User: How does a nanobody grip a site made mostly of β-strands, where water-shy aromatic rings lie among acidic side chains that need water or polar partners? The target is an (S)-ureidoglycine aminohydrolase cupin domain-containing protein from unclassified Elusimicrobiota.

Target sequence: MEIKVIKADKALVKELGMDSWPVWESPVTEFDWHYDDNETCLFLEGSVTVKNGASETAIEAGDIAVFPKGLACRWQVHKAVKKHYFFGPVAEKLAAR

Starting nanobody: DVQLVESGGGLVQAGGSLRLSCAASGFTFSDYYMYWGRQAPGKGREWVSGISYDGRYKAYASSVKGRFTISRDNAKNTLYLQMNNLKPEDTALYYCVKDIYRGAPVGGIAVGLAYWGQGTQVTVSS

Predicted structure:
């Protein structure tokens, strides 16, 4: 399972309507999770490391991240996070990258 | 109409236990992740614990891990939170929460679009 991370740009964010998605906020914390659906996120603030097996993925403000269905991972929030999020099918422009 | 009704709060001494319940209606309970949030007096809302729709995956805020246990009974449309070794800092209004999506992000609070119950008060005296 691979977590996809790309740098957001304003045109892509506007085209996908990401600014209208609900918002999630988290303090500095750690937790384990298992995804039963894809989550697409636009990180507005903060930074995290997400561990899945031997892999580590860093995500920070300005990133778009896609967490695939079936992913088992551990989140480490290093700086308090604010993000837009969407659960459901991954947008084609994000899937192609 | 989505309804989430919490119960089981009360006054308890530090070190004590309480079990919270949340009766859910107006949606297919077994299709949704559920979570508990809380709000201490004068503080913002804090995510406490979440559970997958079939109960297989559970997550906890670091402040409660090892002391609280989330569970669900899908046949009864009920979410539970067993709270052990309670501390004064656990004093808060506790809310049952459903996201607009079937899944929900864990480890934090969804702002704006989630459904929250009216809450049940937990008060832990020293």
């Amino acid at each position: 399972m691979e977590i996809k991370v790309i740098k957001a740009d304003k045109a892509l964010v506007k085209e996908l309507g990401m600014d209208s998605w609900p918002v999630w906020e988290s303090p500095v914390t750690e937790f384990d999770w298992h995804y039963d659906d894809n989550e697409t996120c636009l990180f507005l603030e903060g930074s995290v490391t997400v561990k899945n097996g031997a892999s580590e993925t860093a995500i920070e403000a300005g990133d778009i991240a896609v967490f695939p269905k079936g992913l088992a991972c551990r989140w480490q929030v290093h700086k308090a996070v604010k993000k837009h999020y969407f659960f459901g099918p991954v947008a084609e422009k994000l899937a192609a990258r | 109409d989505v309804q989430l009704v919490e119960s089981g709060g009360g006054l308890v001494q530090a070190g004590g236990s309480l079990r919270l319940s949340c009766a859910a209606s107006g949606f297919t309970f077994s299709d949704y992740y559920m979570y508990w949030g809380r709000q201490a007096p004068g503080k913002g809302r804090e995510w406490v614990s979440g559970i997958s729709y079939d109960g297989r995956y559970k997550a906890y805020a670091s402040s409660v891990k090892g002391r609280f246990t989330i569970s669900r009974d899908n046949a009864k449309n009920t979410l539970y939170l067993q709270m052990n070794n309670l501390k004064p800092e656990d004093t808060a209004l506790y809310y049952c929460v459903k996201d607009i999506y079937r899944g929900a992000p864990v480890g934090g609070i969804a702002v704006g679009l989630a459904y929250w119950g009216q809450g049940t008060q937990v008060t832990v005296s020293s």

Advisor: In principle, it must cover the rings without stranding charges or backbone groups. All structures and outcomes here are computed predictions, unconfirmed by experiment. Each design is compared with the parent, the best nanobody so far.

User: What does the nanobody mutation V106S do?

Advisor: V106, in CDR3, rests against target F31 and W33. The design underperforms badly in silico. Serine keeps only the W33 contact, and binder Y57 loses its own contact with that ring. A small hydroxyl probably covers aromatics less well than valine's methyl groups.

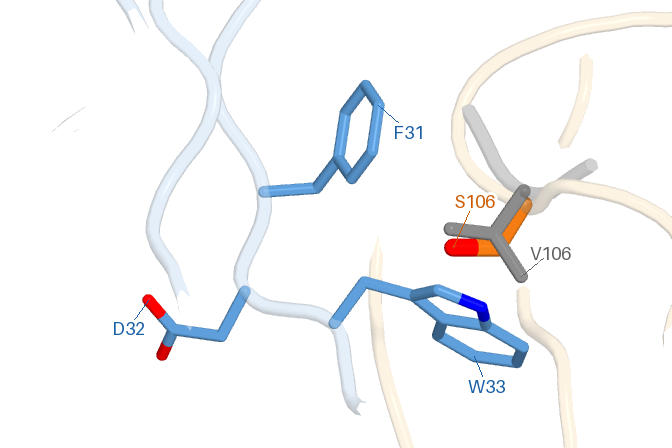
V106S beside target F31, D32 and W33, with the old side chain gray, the new orange and target residues blue. Dashes in these pictures mark polar contacts in a single prediction; the text follows the consensus of the predictions, so the two can differ.

User: And P105G?

Advisor: This CDR3 proline meets target W24, Y85 and F87. With glycine, the design falls far below the parent, and no reliable pose emerges. Losing the ring plausibly costs both nonpolar surface and loop rigidity.

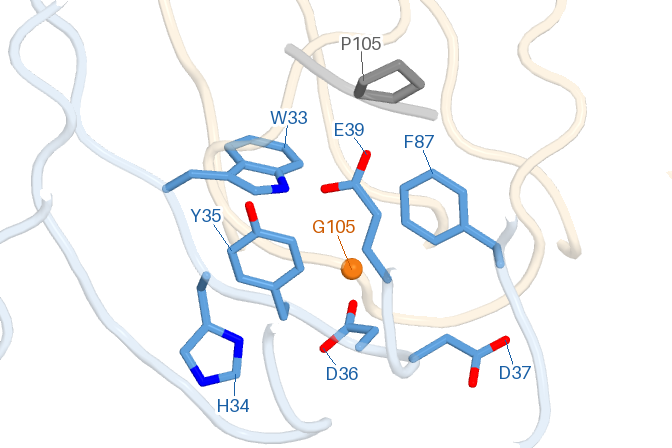
P105G on the parent's pose, with target W33, Y35, E39 and F87.

User: What about P105W with G107W?

Advisor: Besides that proline, this replaces CDR3's G107, whose backbone hydrogen-bonds to target S26. The pair underperforms heavily in silico, leaving the placement uncertain. Two indoles may crowd the loop, though neither can be blamed separately.

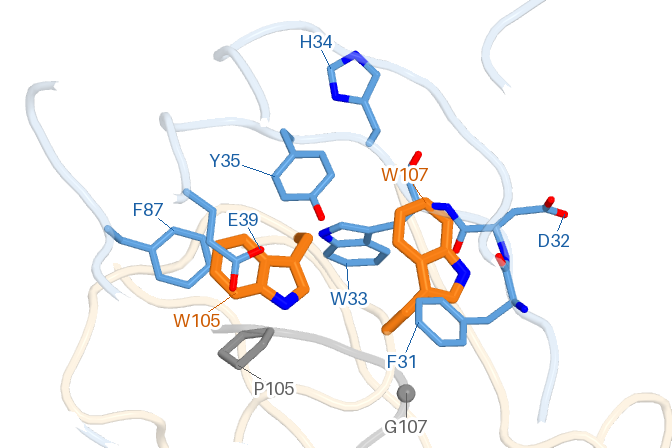
P105W and G107W on the parent's pose, near target F31, W33, Y35 and F87.

User: How do I109H and L113M fare?

Advisor: Both lie in CDR3, where I109 pairs backbones with target E25 and L113 touches target P22. The predicted result is far worse, with no dependable pose. Histidine can make the same backbone bond, so the contacts leave the cause unclear.

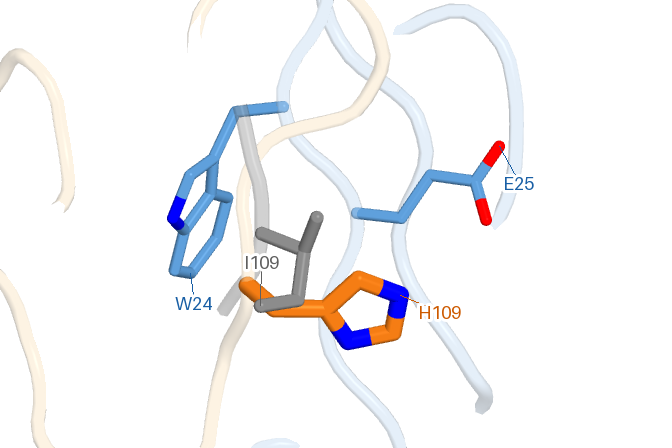
I109H beside target W24 and E25.

User: What happens with G103N and G107T?

Advisor: In CDR3, G103 grazes target F87, while G107 bonds to target S26. This design underperforms by a wide margin in silico and cannot be placed reliably. The loop may need glycine's small size or backbone freedom at either position.

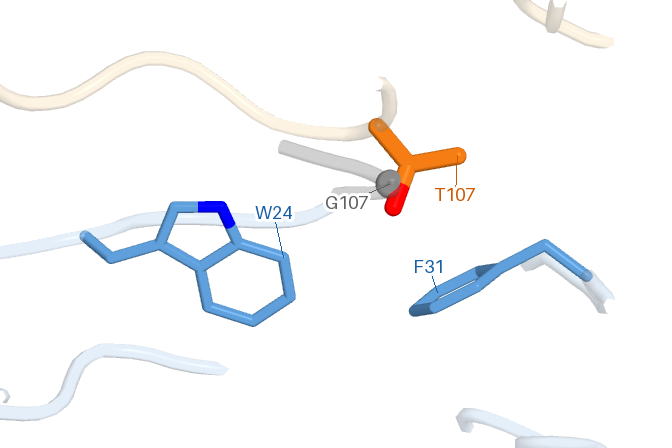
G107T beside target W24 and F31.

User: And Y101V?

Advisor: CDR3's Y101 spans target P22, Y85, F86 and F87. Valine greatly underperforms in silico. Its contacts are uncertain, but a short, branched side chain probably cannot reach across the patch as a ring does.

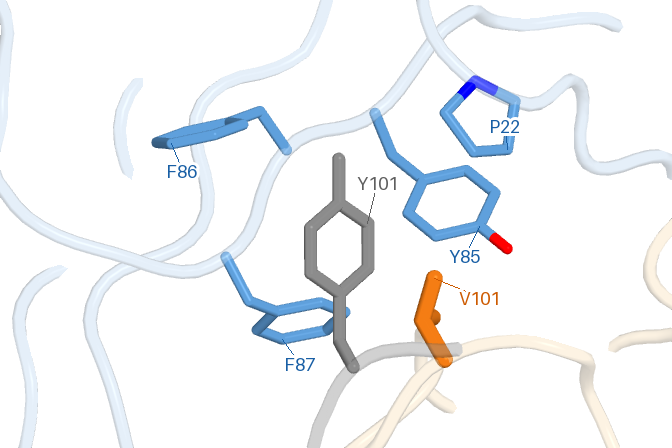
Y101V among target P22, Y85, F86 and F87.

User: What about Y53K with V111N?

Advisor: Y53, in CDR2, leans on target D36. V111, in CDR3, touches target V23 and E25 and pairs backbones with V23. The design outperforms in silico and becomes the parent. K53 still touches target D36 and forms a salt bridge with D37, while N111 keeps the backbone pairing and hydrogen-bonds to target E25. Binder P105 gains target K83, and binder Y57 loses target W33. Both mutations give carboxylates polar partners, which likely helps, but their shares cannot be separated.

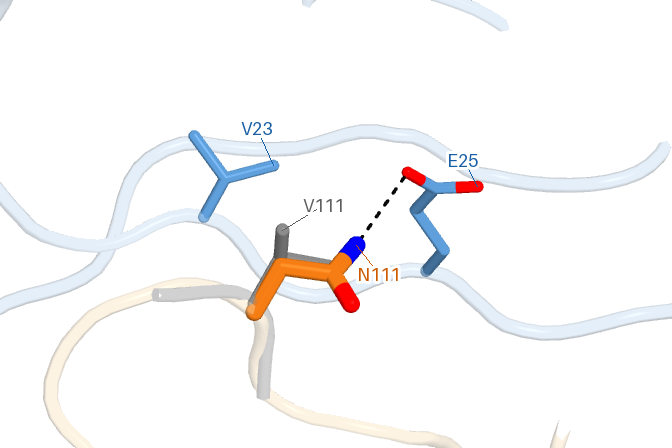
V111N beside target V23 and E25.

User: How about R102K and L113I?

Advisor: CDR3's R102 only brushes target D37, and L113 rests on target P22. The design roughly matches the parent in silico and is not kept. Both contacts persist, as might be expected of conservative mutations, though binder P105 loses target K83.

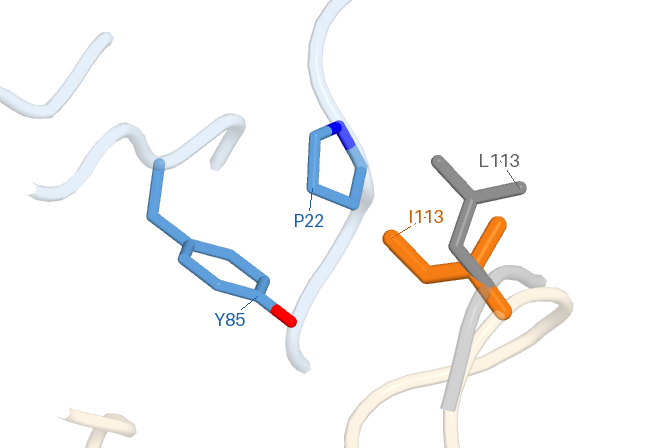
L113I beside target P22 and Y85.

User: What do Y57Q and P105A do?

Advisor: Y57, in CDR2, touches target H34, and P105 meets target W24, K83, Y85 and F87. Together the mutations underperform sharply in silico. Q57 touches target W33 and H34, bonding to the latter's backbone. A105 adds a backbone bond to target W24 but loses K83 and F87. The new hydrogen bonds apparently do not repay the removal of one or both rings.

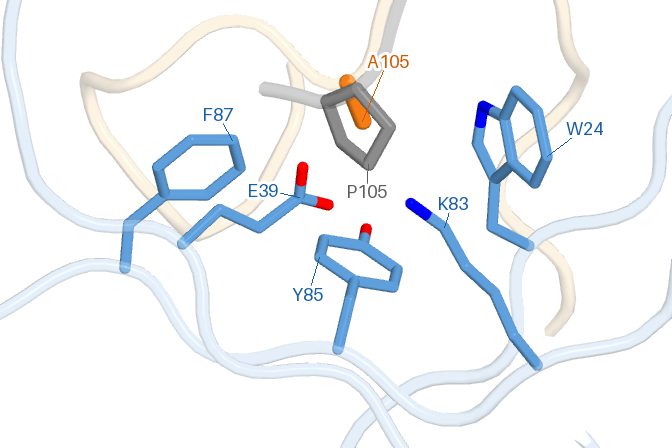
P105A among target W24, E39, K83, Y85 and F87.

User: And Y101M with I109L?

Advisor: Y101 covers target P22 and Y85 through F87, while I109 pairs with target E25. In silico, the design underperforms severely, with no trustworthy pose. Hydrophobicity alone seems insufficient: the flat ring, isoleucine's strand-favoring branch, or both may matter.

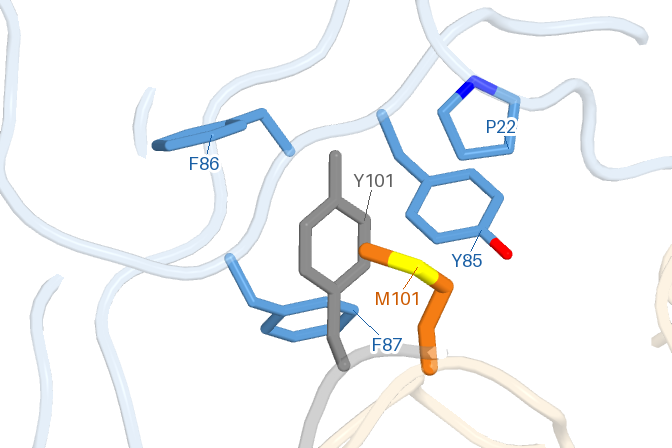
Y101M among target P22, Y85, F86 and F87.

User: What about Y57Q with G108E?

Advisor: Y57 contacts target H34, and CDR3's G108 skims target W24, E25 and S26. The prediction is much worse and the placement unresolved. Target E25 may repel the new glutamate, but Y57Q could also contribute.

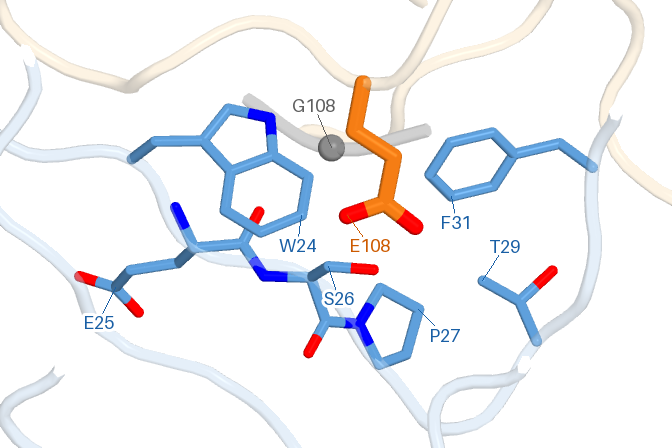
G108E on the parent's pose, near target W24, E25, S26 and P27.

User: What does K58I do?

Advisor: K58, in CDR2, has no lasting target contact. The mutation outperforms in silico and joins Y53K and V111N in the parent. I58 makes no steady contact either, but binder Y33 gains hydrogen bonds to target D36 and the H34 backbone, and framework W47 reaches target P27. Binder K65 no longer sits near the like-charged target R74, while binder P105 loses target K83 and Y85. The benefit is presumably indirect, perhaps a subtle reseating.

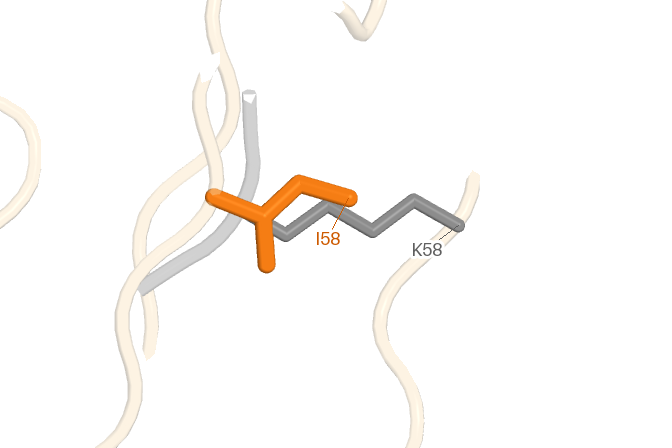
K58I with the parent laid onto the new pose and no target residue near enough to draw.

User: How do Y57L and L113K fare?

Advisor: Y57 now lies along target D32, W33 and H34, and L113 touches target P22. The pair strongly underperforms in silico, yielding no credible pose. Lost aromatic coverage or an ill-placed positive charge could be responsible.

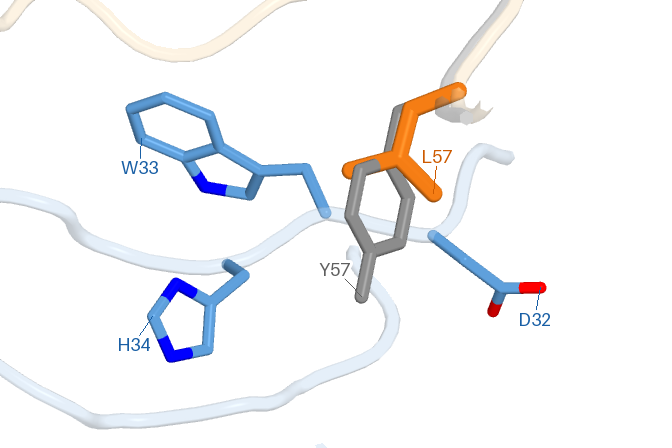
Y57L on the parent's pose, with target D32, W33 and H34.

User: And Y33L with G108Y?

Advisor: CDR1's Y33 touches target W33 and bonds to H34 and D36, while G108 lightly meets target W24 through S26. The design underperforms greatly in silico. L33 has no steady contact, Y108 pairs backbones with target E25, and the pose shifts, parting binder D99 from target Y85. Bulk at 108 may displace the loop, though neither mutation is isolated.

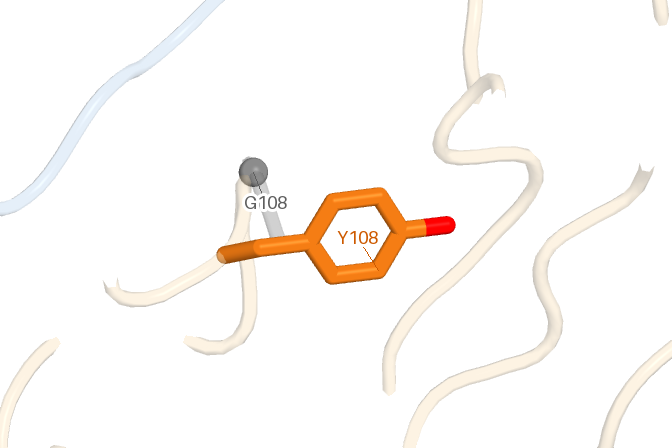
G108Y with the parent overlaid on the new pose and no target residue within drawing range.

User: What about D99R and L113P?

Advisor: CDR3's D99 touches and hydrogen-bonds to target Y85, and L113 meets target P22. The computed result is far poorer, with no settled pose. Arginine replaces a hydrogen-bond acceptor with a long, positive donor, and proline constrains the backbone; either could disrupt CDR3.

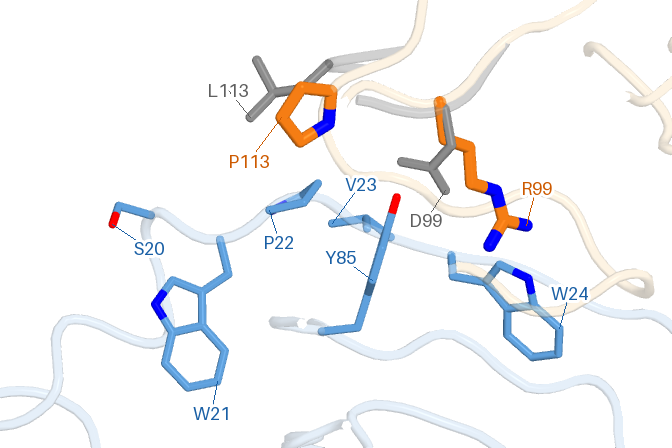
D99R and L113P on the parent's pose, near target W21, P22, W24 and Y85.

User: What does Y33W do?

Advisor: Y33 lies against target W33, bonding to D36 and the H34 backbone. Tryptophan underperforms by a large margin in silico. It retains target W33 and D36 but loses the H34 bond, and the pose shifts. Binder W47 leaves target P27 and T29, and binder K53 loses the salt bridge it makes to target D36 in the parent. The larger ring probably pushes these contacts apart.

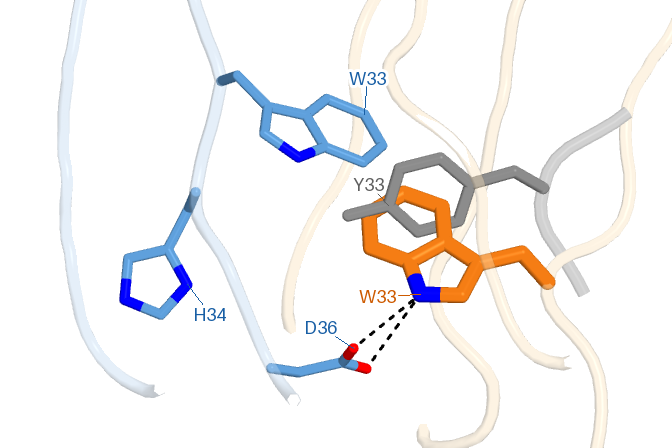
Binder Y33W beside target W33, H34 and D36.

User: And Y33N with L113D?

Advisor: Y33 engages target W33, H34 and D36, while L113 sits on target P22. This design outperforms the parent in silico, and both mutations are kept. N33 merely grazes target W33, and D113 still touches target P22. Binder S52 and V106 gain contact with target W33, although V106 loses target F31, and the hydrogen bonds from binder P105 to target W24 and from N111 to target E25 disappear. A smaller residue at 33 may let neighbors close in, but L113D could equally supply the gain.

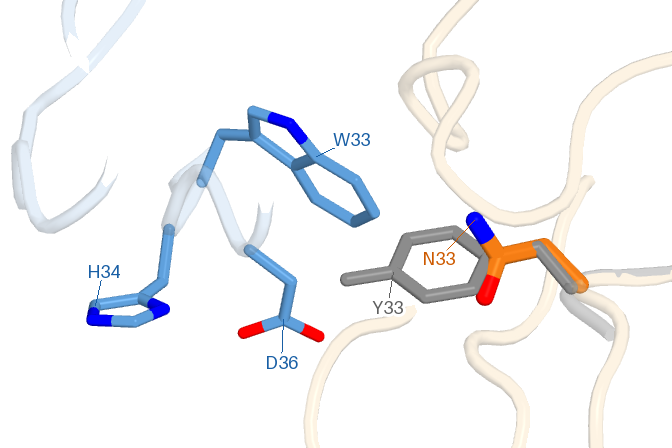
Y33N beside target W33, H34 and D36.

User: Which design is best overall?

Advisor: The one carrying Y33N, Y53K, K58I, V111N and L113D. It far outperforms the start in silico, and its interface is predicted with confidence.

Final sequence: DVQLVESGGGLVQAGGSLRLSCAASGFTFSDYNMYWGRQAPGKGREWVSGISKDGRYIAYASSVKGRFTISRDNAKNTLYLQMNNLKPEDTALYYCVKDIYRGAPVGGIANGDAYWGQGTQVTVSS

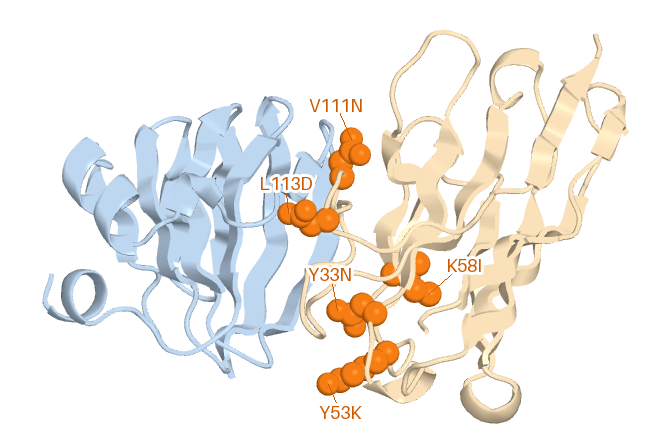
The final complex, with the target pale blue, the binder pale orange and mutated side chains as orange spheres.

User: What does this target want from a binder?

Advisor: The predictions favor a CDR3 that covers the aromatics with fitted shapes: Y101's ring on target Y85, F86 and F87, P105 on target W24, F31 and W33, and nonpolar V106 on target W33. The backbones of binder G107, I109 and N111 bond to target S26, E25 and V23, respectively, while binder D99 bonds to target Y85. Outside CDR3, aromatic Y57 covers target D32 through H34, and W47 meets target P27 and T29.

They also favor positive K53 and polar N111 near the target's acids, and compact N33 with acidic D113, though each is supported only as part of a pair. Nonpolar I58 appears to help indirectly.

The predictions argue against shrinking binder positions 101 or 105, putting serine at 106, or putting tryptophan at 33. Enlarging the glycines at 103, 107 and 108, or replacing Y57, D99 or I109, also looks risky, although that evidence comes only from combined mutations.